A cysteine flanked by valine and glycine marks the site where this nanobody meets its target, rubredoxin. None of these binders has been made or tested, so all structures and binding effects are predictions.

Target: MGSSTSPRMEWIWHTEVDKMAKYECQVCGYVYDEAEGDPDNDIPAGTKWEDLPDDWVCPVCGASKDQFEKIED

Starting nanobody: EVQLVESGGGLVRAGGSLRLSCAASLRYSISDFYLVGWFRQDPGKEREFVAAIRIREGRPSYPDSVKGRFTISKDNARNAVYLQMNNLKPEDTAVYYCAVREDVYSSGGGYRYWGQGTQVTVSS

Predicted starting complex, target first:
């Protein structure tokens, strides 16, 4: 998988890392931040939303993943 | 530094009603917050989410444990948020806290400012 990138491609990758996403629980307002994960529940920092187990729930109110919305912008 | 003050707690028999109030300090309007929520806590347990209102939309949300019994609302003229609690059960006994979230950009729980709490005791 590894590919070497030009300095210009490195700039593109740096901006995409800045786009780690956040998701808000629509019940209680808890924000899942991909950059921080949920380590108290064995979800390490950097875990993308699509990689969260389907049975993961909001650590504050217990809402399922389908009650979360991606925070745009 | 937002200061929040809860009031309206007390002792009530099962089946009764109480209305809690959450007032913000005079320097802040509740219309400036993104989210106002109510939480409750038994001694030795984690805080439990009870209700929230998304201020701009006026949209309330509740966990199943209180849905249909509790109603959160806002009153911009009185600079306050209310939690109407009906058909109270002994299991609702707890200290109730209001909290505010200024925006969605902080990660985690995200409620930055909390009140001191008001005791609700429901006797059987």
């Amino acid at each position: 998988m590894g590919s070497s990138t030009s300095p210009r491609m490195e700039w593109i990758w740096h901006t995409e890392v800045d786009k780690m996403a956040k998701y808000e629980c629509q019940v209680c307002g808890y924000v899942y931040d991909e950059a921080e994960g949920d380590p108290d529940n064995d979800i390490p920092a950097g875990t993308k939303w699509e990689d969260l187990p389907d049975d993961w729930v909001c650590p504050v109110c217990g809402a399922s993943k389908d009650q979360f919305e991606k925070i745009e912008d | 530094e937002v200061q929040l003050v809860e009031s309206g707690g007390g002792l009530v028999r099962a089946g009764g009603s109480l209305r809690l109030s959450c007032a913000a300090s005079l320097r802040y309007s509740i219309s400036d917050f993104y989210l106002v929520g109510w939480f409750r806590q038994d001694p030795g347990k984690e805080r439990e989410f009870v209700a929230a209102i998304r201020i701009r939309e006026g949209r309330p949300s509740y966990p199943d444990s209180v849905k249909g019994r509790f109603t959160i609302s806002k009153d911009n003229a009185r600079n306050a948020v209310y939690l109407q609690m009906n058909n109270l059960k002994p299991e609702d006994t707890a200290v109730y806290y209001c909290a505010v979230r200024e925006d969605v950009y902080s990660s985690g729980g995200g409620y930055r400012y909390w009140g001191q709490g008001t005791q609700v005791t429901v006797s059987s």

Numbering is sequential along each chain, without an antibody scheme. The cysteine is target C28, in a loop close to the acidic strand residue E24. Binder framework residue F49 rests against target V27, C28 and C61, and all three binding loops (CDRs) add contacts. Each mutant is built from and compared with the reference, the best design so far. Mutations are always in the binder.

## Mutant 1

Problem: How would you describe the impact of L35I on binding?

Solution: Negative, by prediction. In CDR1, leucine grazes target C28 and G29, while isoleucine grazes these and E24. Such faint contacts do not explain the decline.

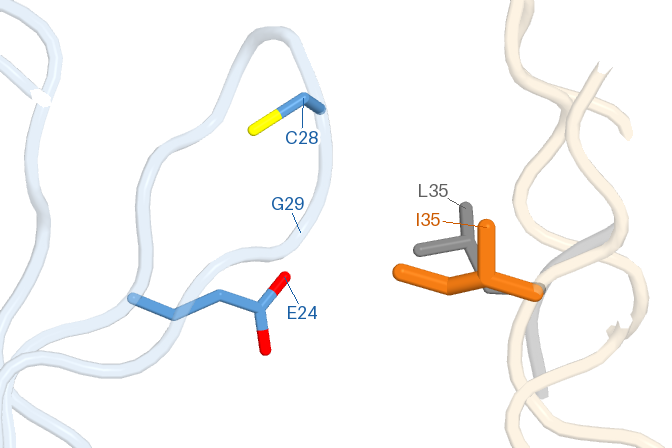
L35I near target E24, C28 and G29, with the old side chain gray, the new one orange and target residues blue. Only one of the repeated predictions is pictured each time, with dashes for its possible hydrogen bonds; the text counts only contacts that most of the models share.

## Mutant 2

Problem: With S61F, would the binder hold the target more firmly?

Solution: No, a looser hold is predicted. S61 in CDR2 lies against target V27 and hydrogen-bonds to its backbone. Phenylalanine lacks the hydroxyl and may crowd the loop, though its placement is uncertain.

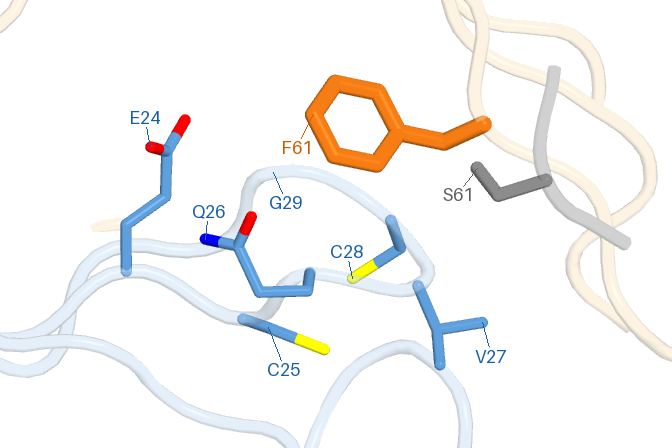
S61F beside target E24 through G29.

## Mutant 3

Problem: What happens to binding in the Y34K/R54W/E57R mutant?

Solution: It is predicted to fall sharply. Binder Y34 (CDR1) hydrogen-bonds to target E24, while R54 (CDR2) forms a salt bridge with it and bonds to the target backbone at C25 and Q26. Binder E57 has no stable contact. The mutant cannot be placed reliably, but replacing both partners of E24 may be costly.

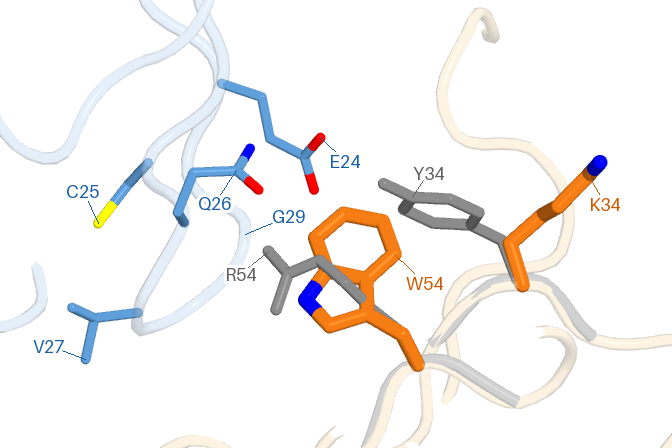
R54W and Y34K, overlaid on the reference pose, near target E24 and Q26.

## Mutant 4

Problem: Should you expect R59L/R101W/G109V to boost binding?

Solution: No, expect a steep decline. R59 (CDR2) hydrogen-bonds to target Q26, R101 (CDR3) bonds to the backbone of target G29, and G109 brushes target G29 and Y30. Hydrophobic replacements probably forfeit those bonds, though no dependable structure emerges.

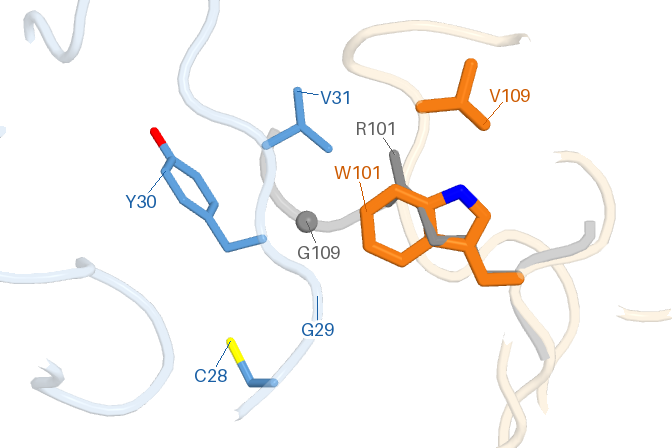
R101W and G109V, overlaid on the reference pose, near target C28 through V31.

## Mutant 5

Problem: Would A52L/R54Y/R101Q give you a better binder?

Solution: No, a far worse one is predicted. A52 in CDR2 only skims target V27, while the two arginines bond to target E24 and the nearby backbone. The new arrangement is unclear, but removing two positive charges near a glutamate could hurt.

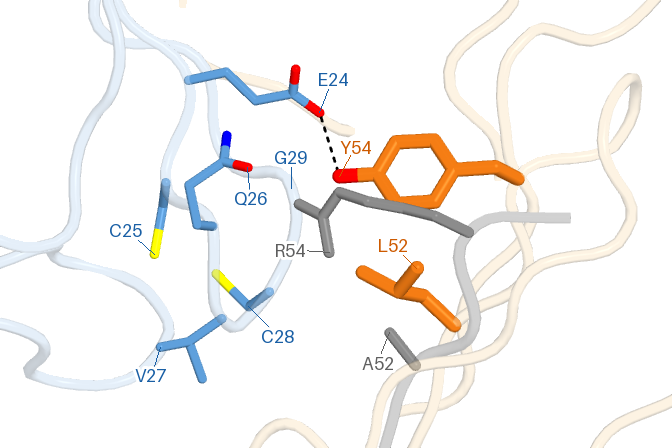
R54Y and A52L beside target E24 through G29.

## Mutant 6

Problem: Does L35H lose or gain affinity relative to the reference?

Solution: It loses a great deal of predicted affinity. Leucine's light touch on target C28 and G29 gives way to an uncertain pose. A polar ring may fit poorly here, but the contacts do not establish why.

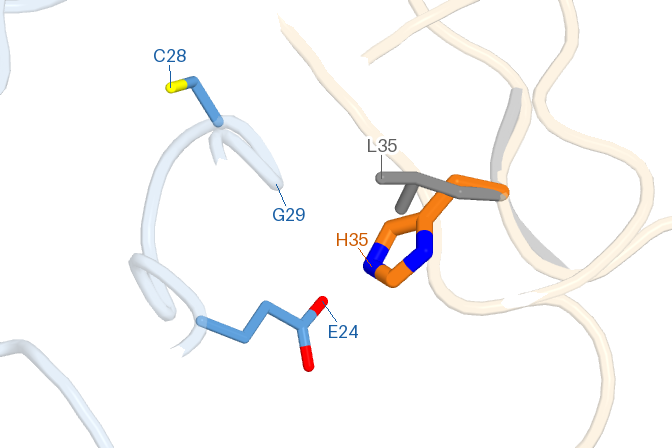
L35H, overlaid on the reference pose, near target E24, C28 and G29.

## Mutant 7

Problem: What is the impact of Y34H/P60T/G108S on binding?

Solution: Negative, as modelled. Histidine keeps the hydrogen bond to target E24 but loses tyrosine's packing, and binder position 60 makes no lasting contact either way. CDR3 loses G108's backbone bond to target V31 and S107's contacts with target D33 and E36. A new salt bridge from binder R101 to E24 apparently cannot compensate.

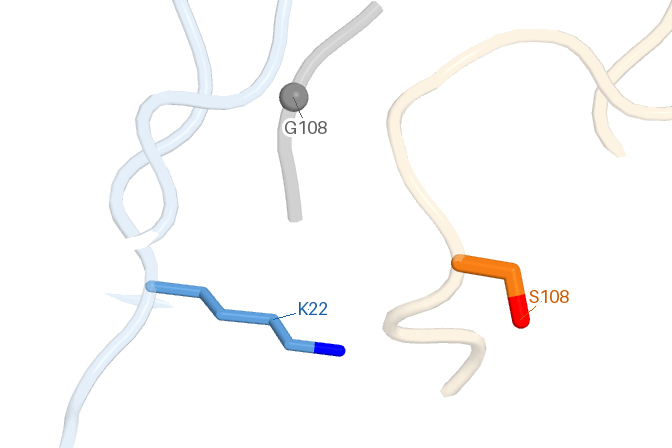
G108S near target K22, with the old binder overlaid on the new pose.

## Mutant 8

Problem: Would Y34F/R54K/S61D tighten the binder's grip?

Solution: No, the predicted grip is much weaker, with no clear pose. Phenylalanine lacks tyrosine's hydroxyl for bonding to target E24, lysine offers fewer hydrogen bonds than arginine, and aspartate brings charge beside target V27. Any of these could contribute.

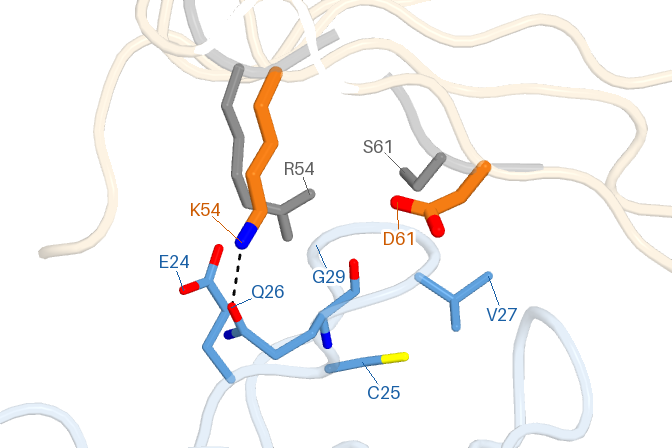
R54K and S61D near target E24, Q26 and V27.

## Mutant 9

Problem: What happens to binding with R59Q?

Solution: Predicted binding drops steeply. Arginine hydrogen-bonds to target Q26. Glutamine can also donate hydrogen bonds, so reach or charge may matter, although the mutant's contacts are unresolved.

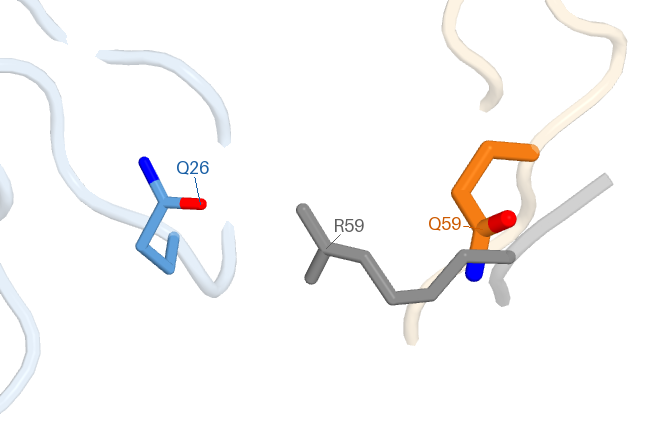
R59Q beside target Q26.

## Mutant 10

Problem: Should you expect a boost from R101K/V104F/S107Y?

Solution: No, expect a decline. Binder F104 extends valine's packing on target I71 to E24 and V31, and binder L35 settles against target G29. However, K101 loses the bond to G29, Y107 leaves target D33 and E36, and Y105 loses its backbone bond to target K22. The bond to target V31 shifts from binder G108 to G109. The polar losses may outweigh the added packing.

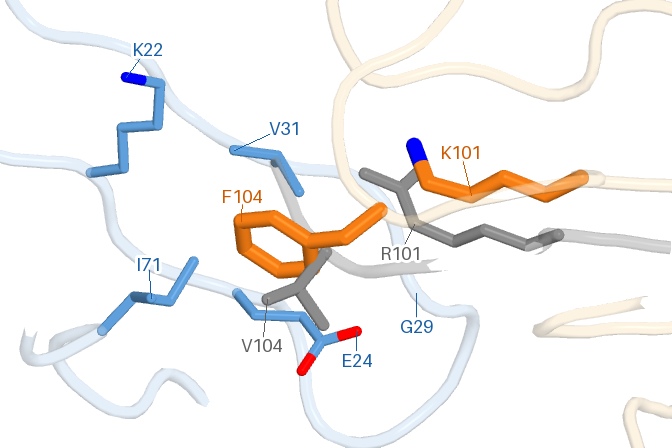
V104F and R101K near target E24, G29, V31 and I71.

## Mutant 11

Problem: Would Y28T give you a better binder?

Solution: Yes, a better one is predicted, and it becomes the reference. Neither residue at this CDR1 position touches the target consistently, so contacts leave the gain unexplained.

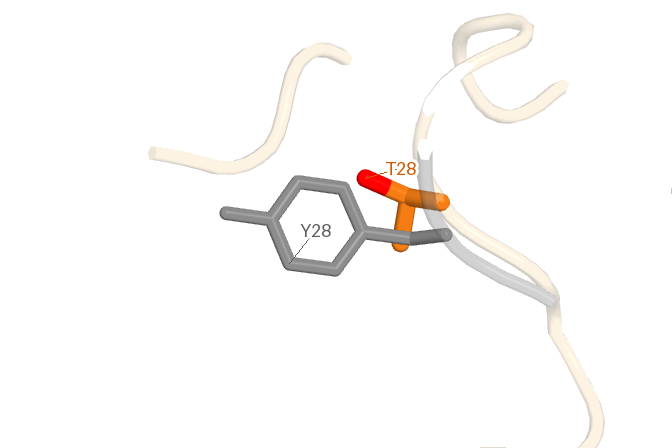
Y28T, with no target residue near enough to draw.

## Mutant 12

Problem: Does Y105G/S107T/G108I lose or gain affinity?

Solution: A large loss is predicted. In the reference, binder Y105 and G108 bond through their backbones to target K22 and V31, and S107 rests on target D33. Adding one glycine and removing another may reshape CDR3, though the new geometry is uncertain.

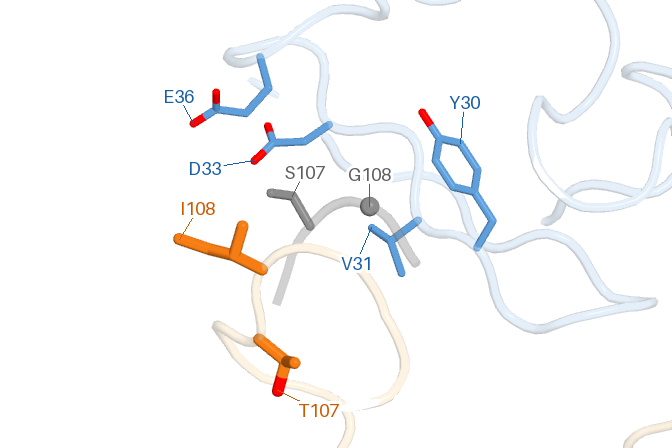
S107T and G108I, overlaid on the reference pose, near target V31, D33 and E36.

## Mutant 13

Problem: How would you describe the impact of F33L/V36A/R54W?

Solution: Positive, by prediction, and all three mutations carry forward. Tryptophan gives up arginine's salt bridge but hydrogen-bonds to target E24 and covers E24, Q26, V27 and G29. Binder R101 now supplies the salt bridge, R59 bonds to target Q26's backbone, and L35 meets target G29, while CDR3 loses contacts with target K22, D33 and I71.

Binder positions 33 and 36 make no steady contact before or after. The broad ring plausibly suits this loop, but R54W also appears in the unfavorable mutant 3 and cannot take sole credit.

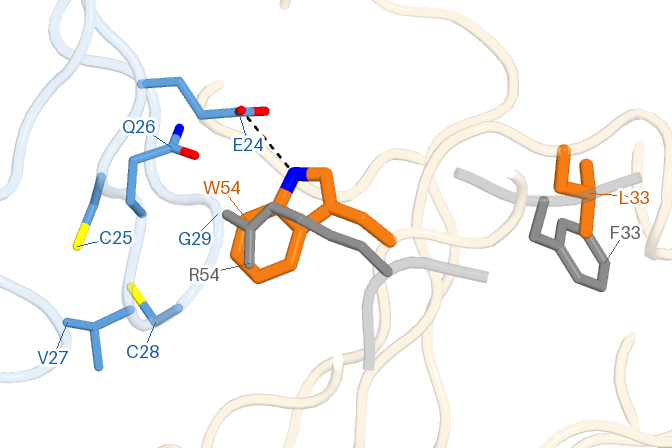
R54W and F33L, with target E24 through G29.

## Mutant 14

Problem: With L35I/S106Y/S107A, would the binder hold on more firmly?

Solution: Yes, a firmer hold is predicted, making this the reference. The mutated residues themselves lose contact: I35 only grazes target G29, where leucine packed, and positions 106 and 107 stop brushing target K22. Elsewhere, binder F39, V104 and Y105 gain packing on target V60, I71 and K22, respectively, while Y105 leaves I71 and binder Y111 loses packing on target C28 and G29. The benefit may be indirect. Since L35I alone is unfavorable in mutant 1, its accompanying mutations probably matter.

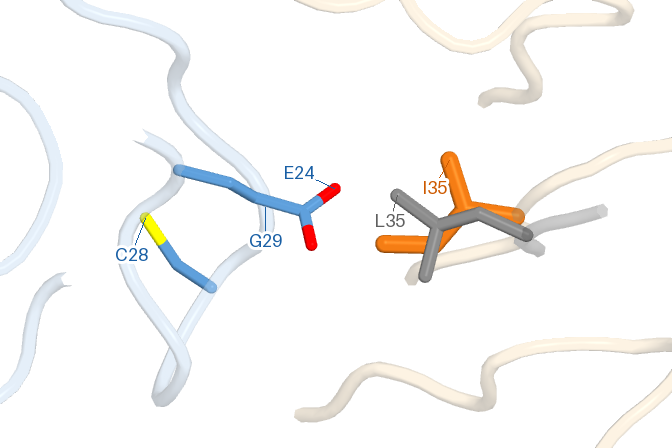
L35I near target E24, C28 and G29.

## Mutant 15

Problem: What happens to binding in the Y34W mutant?

Solution: It is predicted to fall sharply. Tryptophan retains the hydrogen bond to target E24 but loses the packing. Binder A52 also leaves target C28, and Y105 loses its packing on target V31 and its bond to D33. The larger ring may displace the interface.

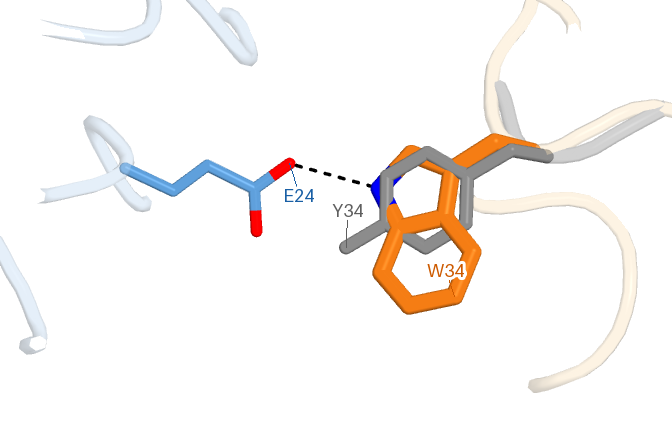
Y34W beside target E24.

## Mutant 16

Problem: Should you expect W54S to boost binding?

Solution: No, expect a large decline. Tryptophan bonds to target E24 and spreads across Q26 through G29. Serine is probably too small to cover that surface, and no reliable pose results.

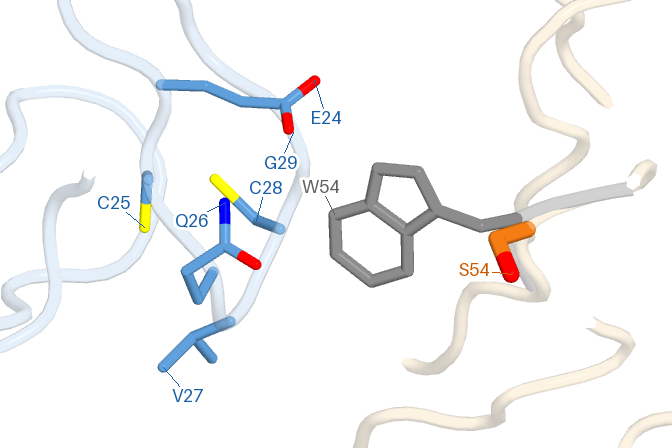
W54S, overlaid on the reference pose, beside target E24 through G29.

## Mutant 17

Problem: Would W54E give you a better binder?

Solution: No, a far worse one is predicted. Glutamate removes the same aromatic surface and may repel target E24, though where it sits is uncertain.

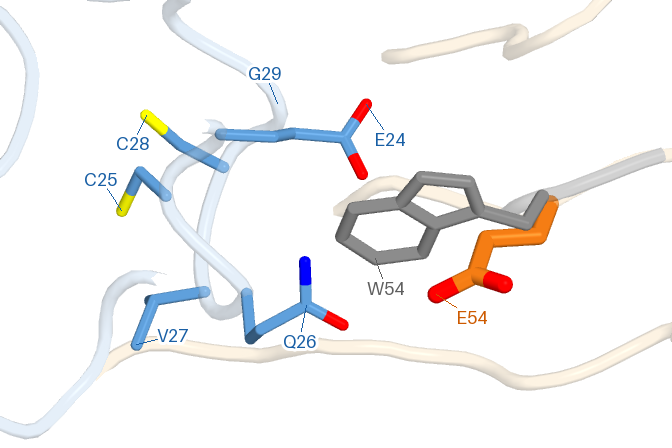
W54E, overlaid on the reference pose, beside target E24 through G29.

## Mutant 18

Problem: Does Y105I lose or gain affinity relative to the reference?

Solution: It loses predicted affinity. This CDR3 tyrosine lies against target K22, V31 and D33 and hydrogen-bonds to D33. Isoleucine keeps only the K22 contact, presumably because it is shorter and has no hydroxyl.

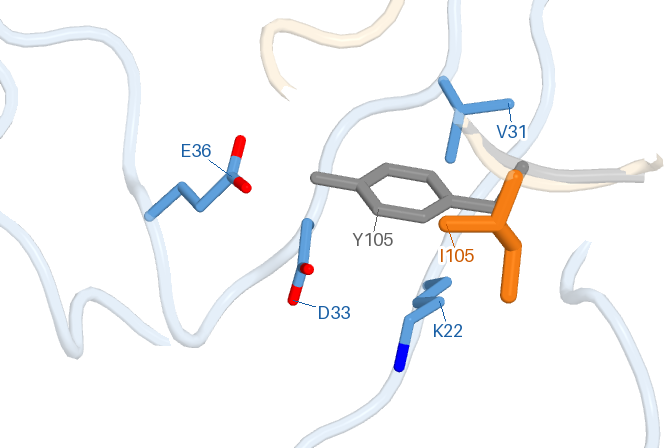
Y105I near target K22, V31, D33 and E36.

## What the target wants

The best design is mutant 14, which carries Y28T/F33L/L35I/V36A/R54W/S106Y/S107A. Its interface is confidently modelled, and its predicted binding is far better than the starting nanobody's.

Final nanobody: EVQLVESGGGLVRAGGSLRLSCAASLRTSISDLYIAGWFRQDPGKEREFVAAIWIREGRPSYPDSVKGRFTISKDNARNAVYLQMNNLKPEDTAVYYCAVREDVYYAGGGYRYWGQGTQVTVSS

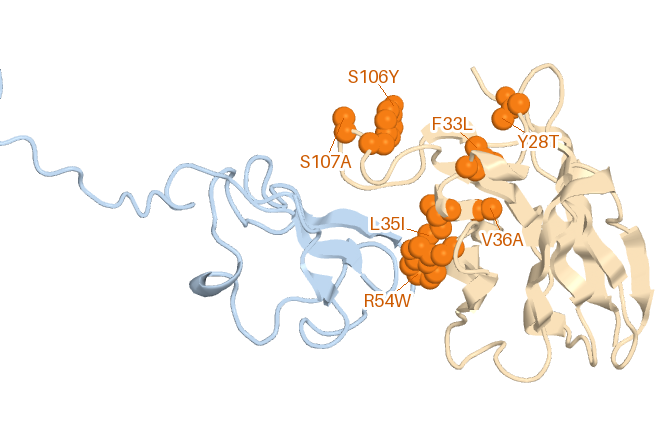
The final complex, with the target pale blue, the binder pale orange and side chains that differ from the start as orange spheres.

The predictions favor surrounding target E24 with tyrosine at binder position 34, tryptophan at 54 and arginine at 101. The adjoining target loop, Q26 to C28, suits packing from binder F49, A52 and W54, together with hydrogen bonds to its backbone from R59, S61 and Y111. Farther out, hydrophobic binder residues F39 and V104 cover target V60 and I71, binder Y105 supplies a ring and a hydrogen bond for target D33, and binder G109 pairs with the backbone of target V31.

Single mutations argue against tryptophan at binder position 34, histidine at 35, serine or glutamate at 54, glutamine at 59, phenylalanine at 61 and isoleucine at 105. Both mutants that replace binder G108 also fare worse, though neither isolates it. The predictions favor R54W and L35I only in certain combinations, so judge each alongside the residues around it.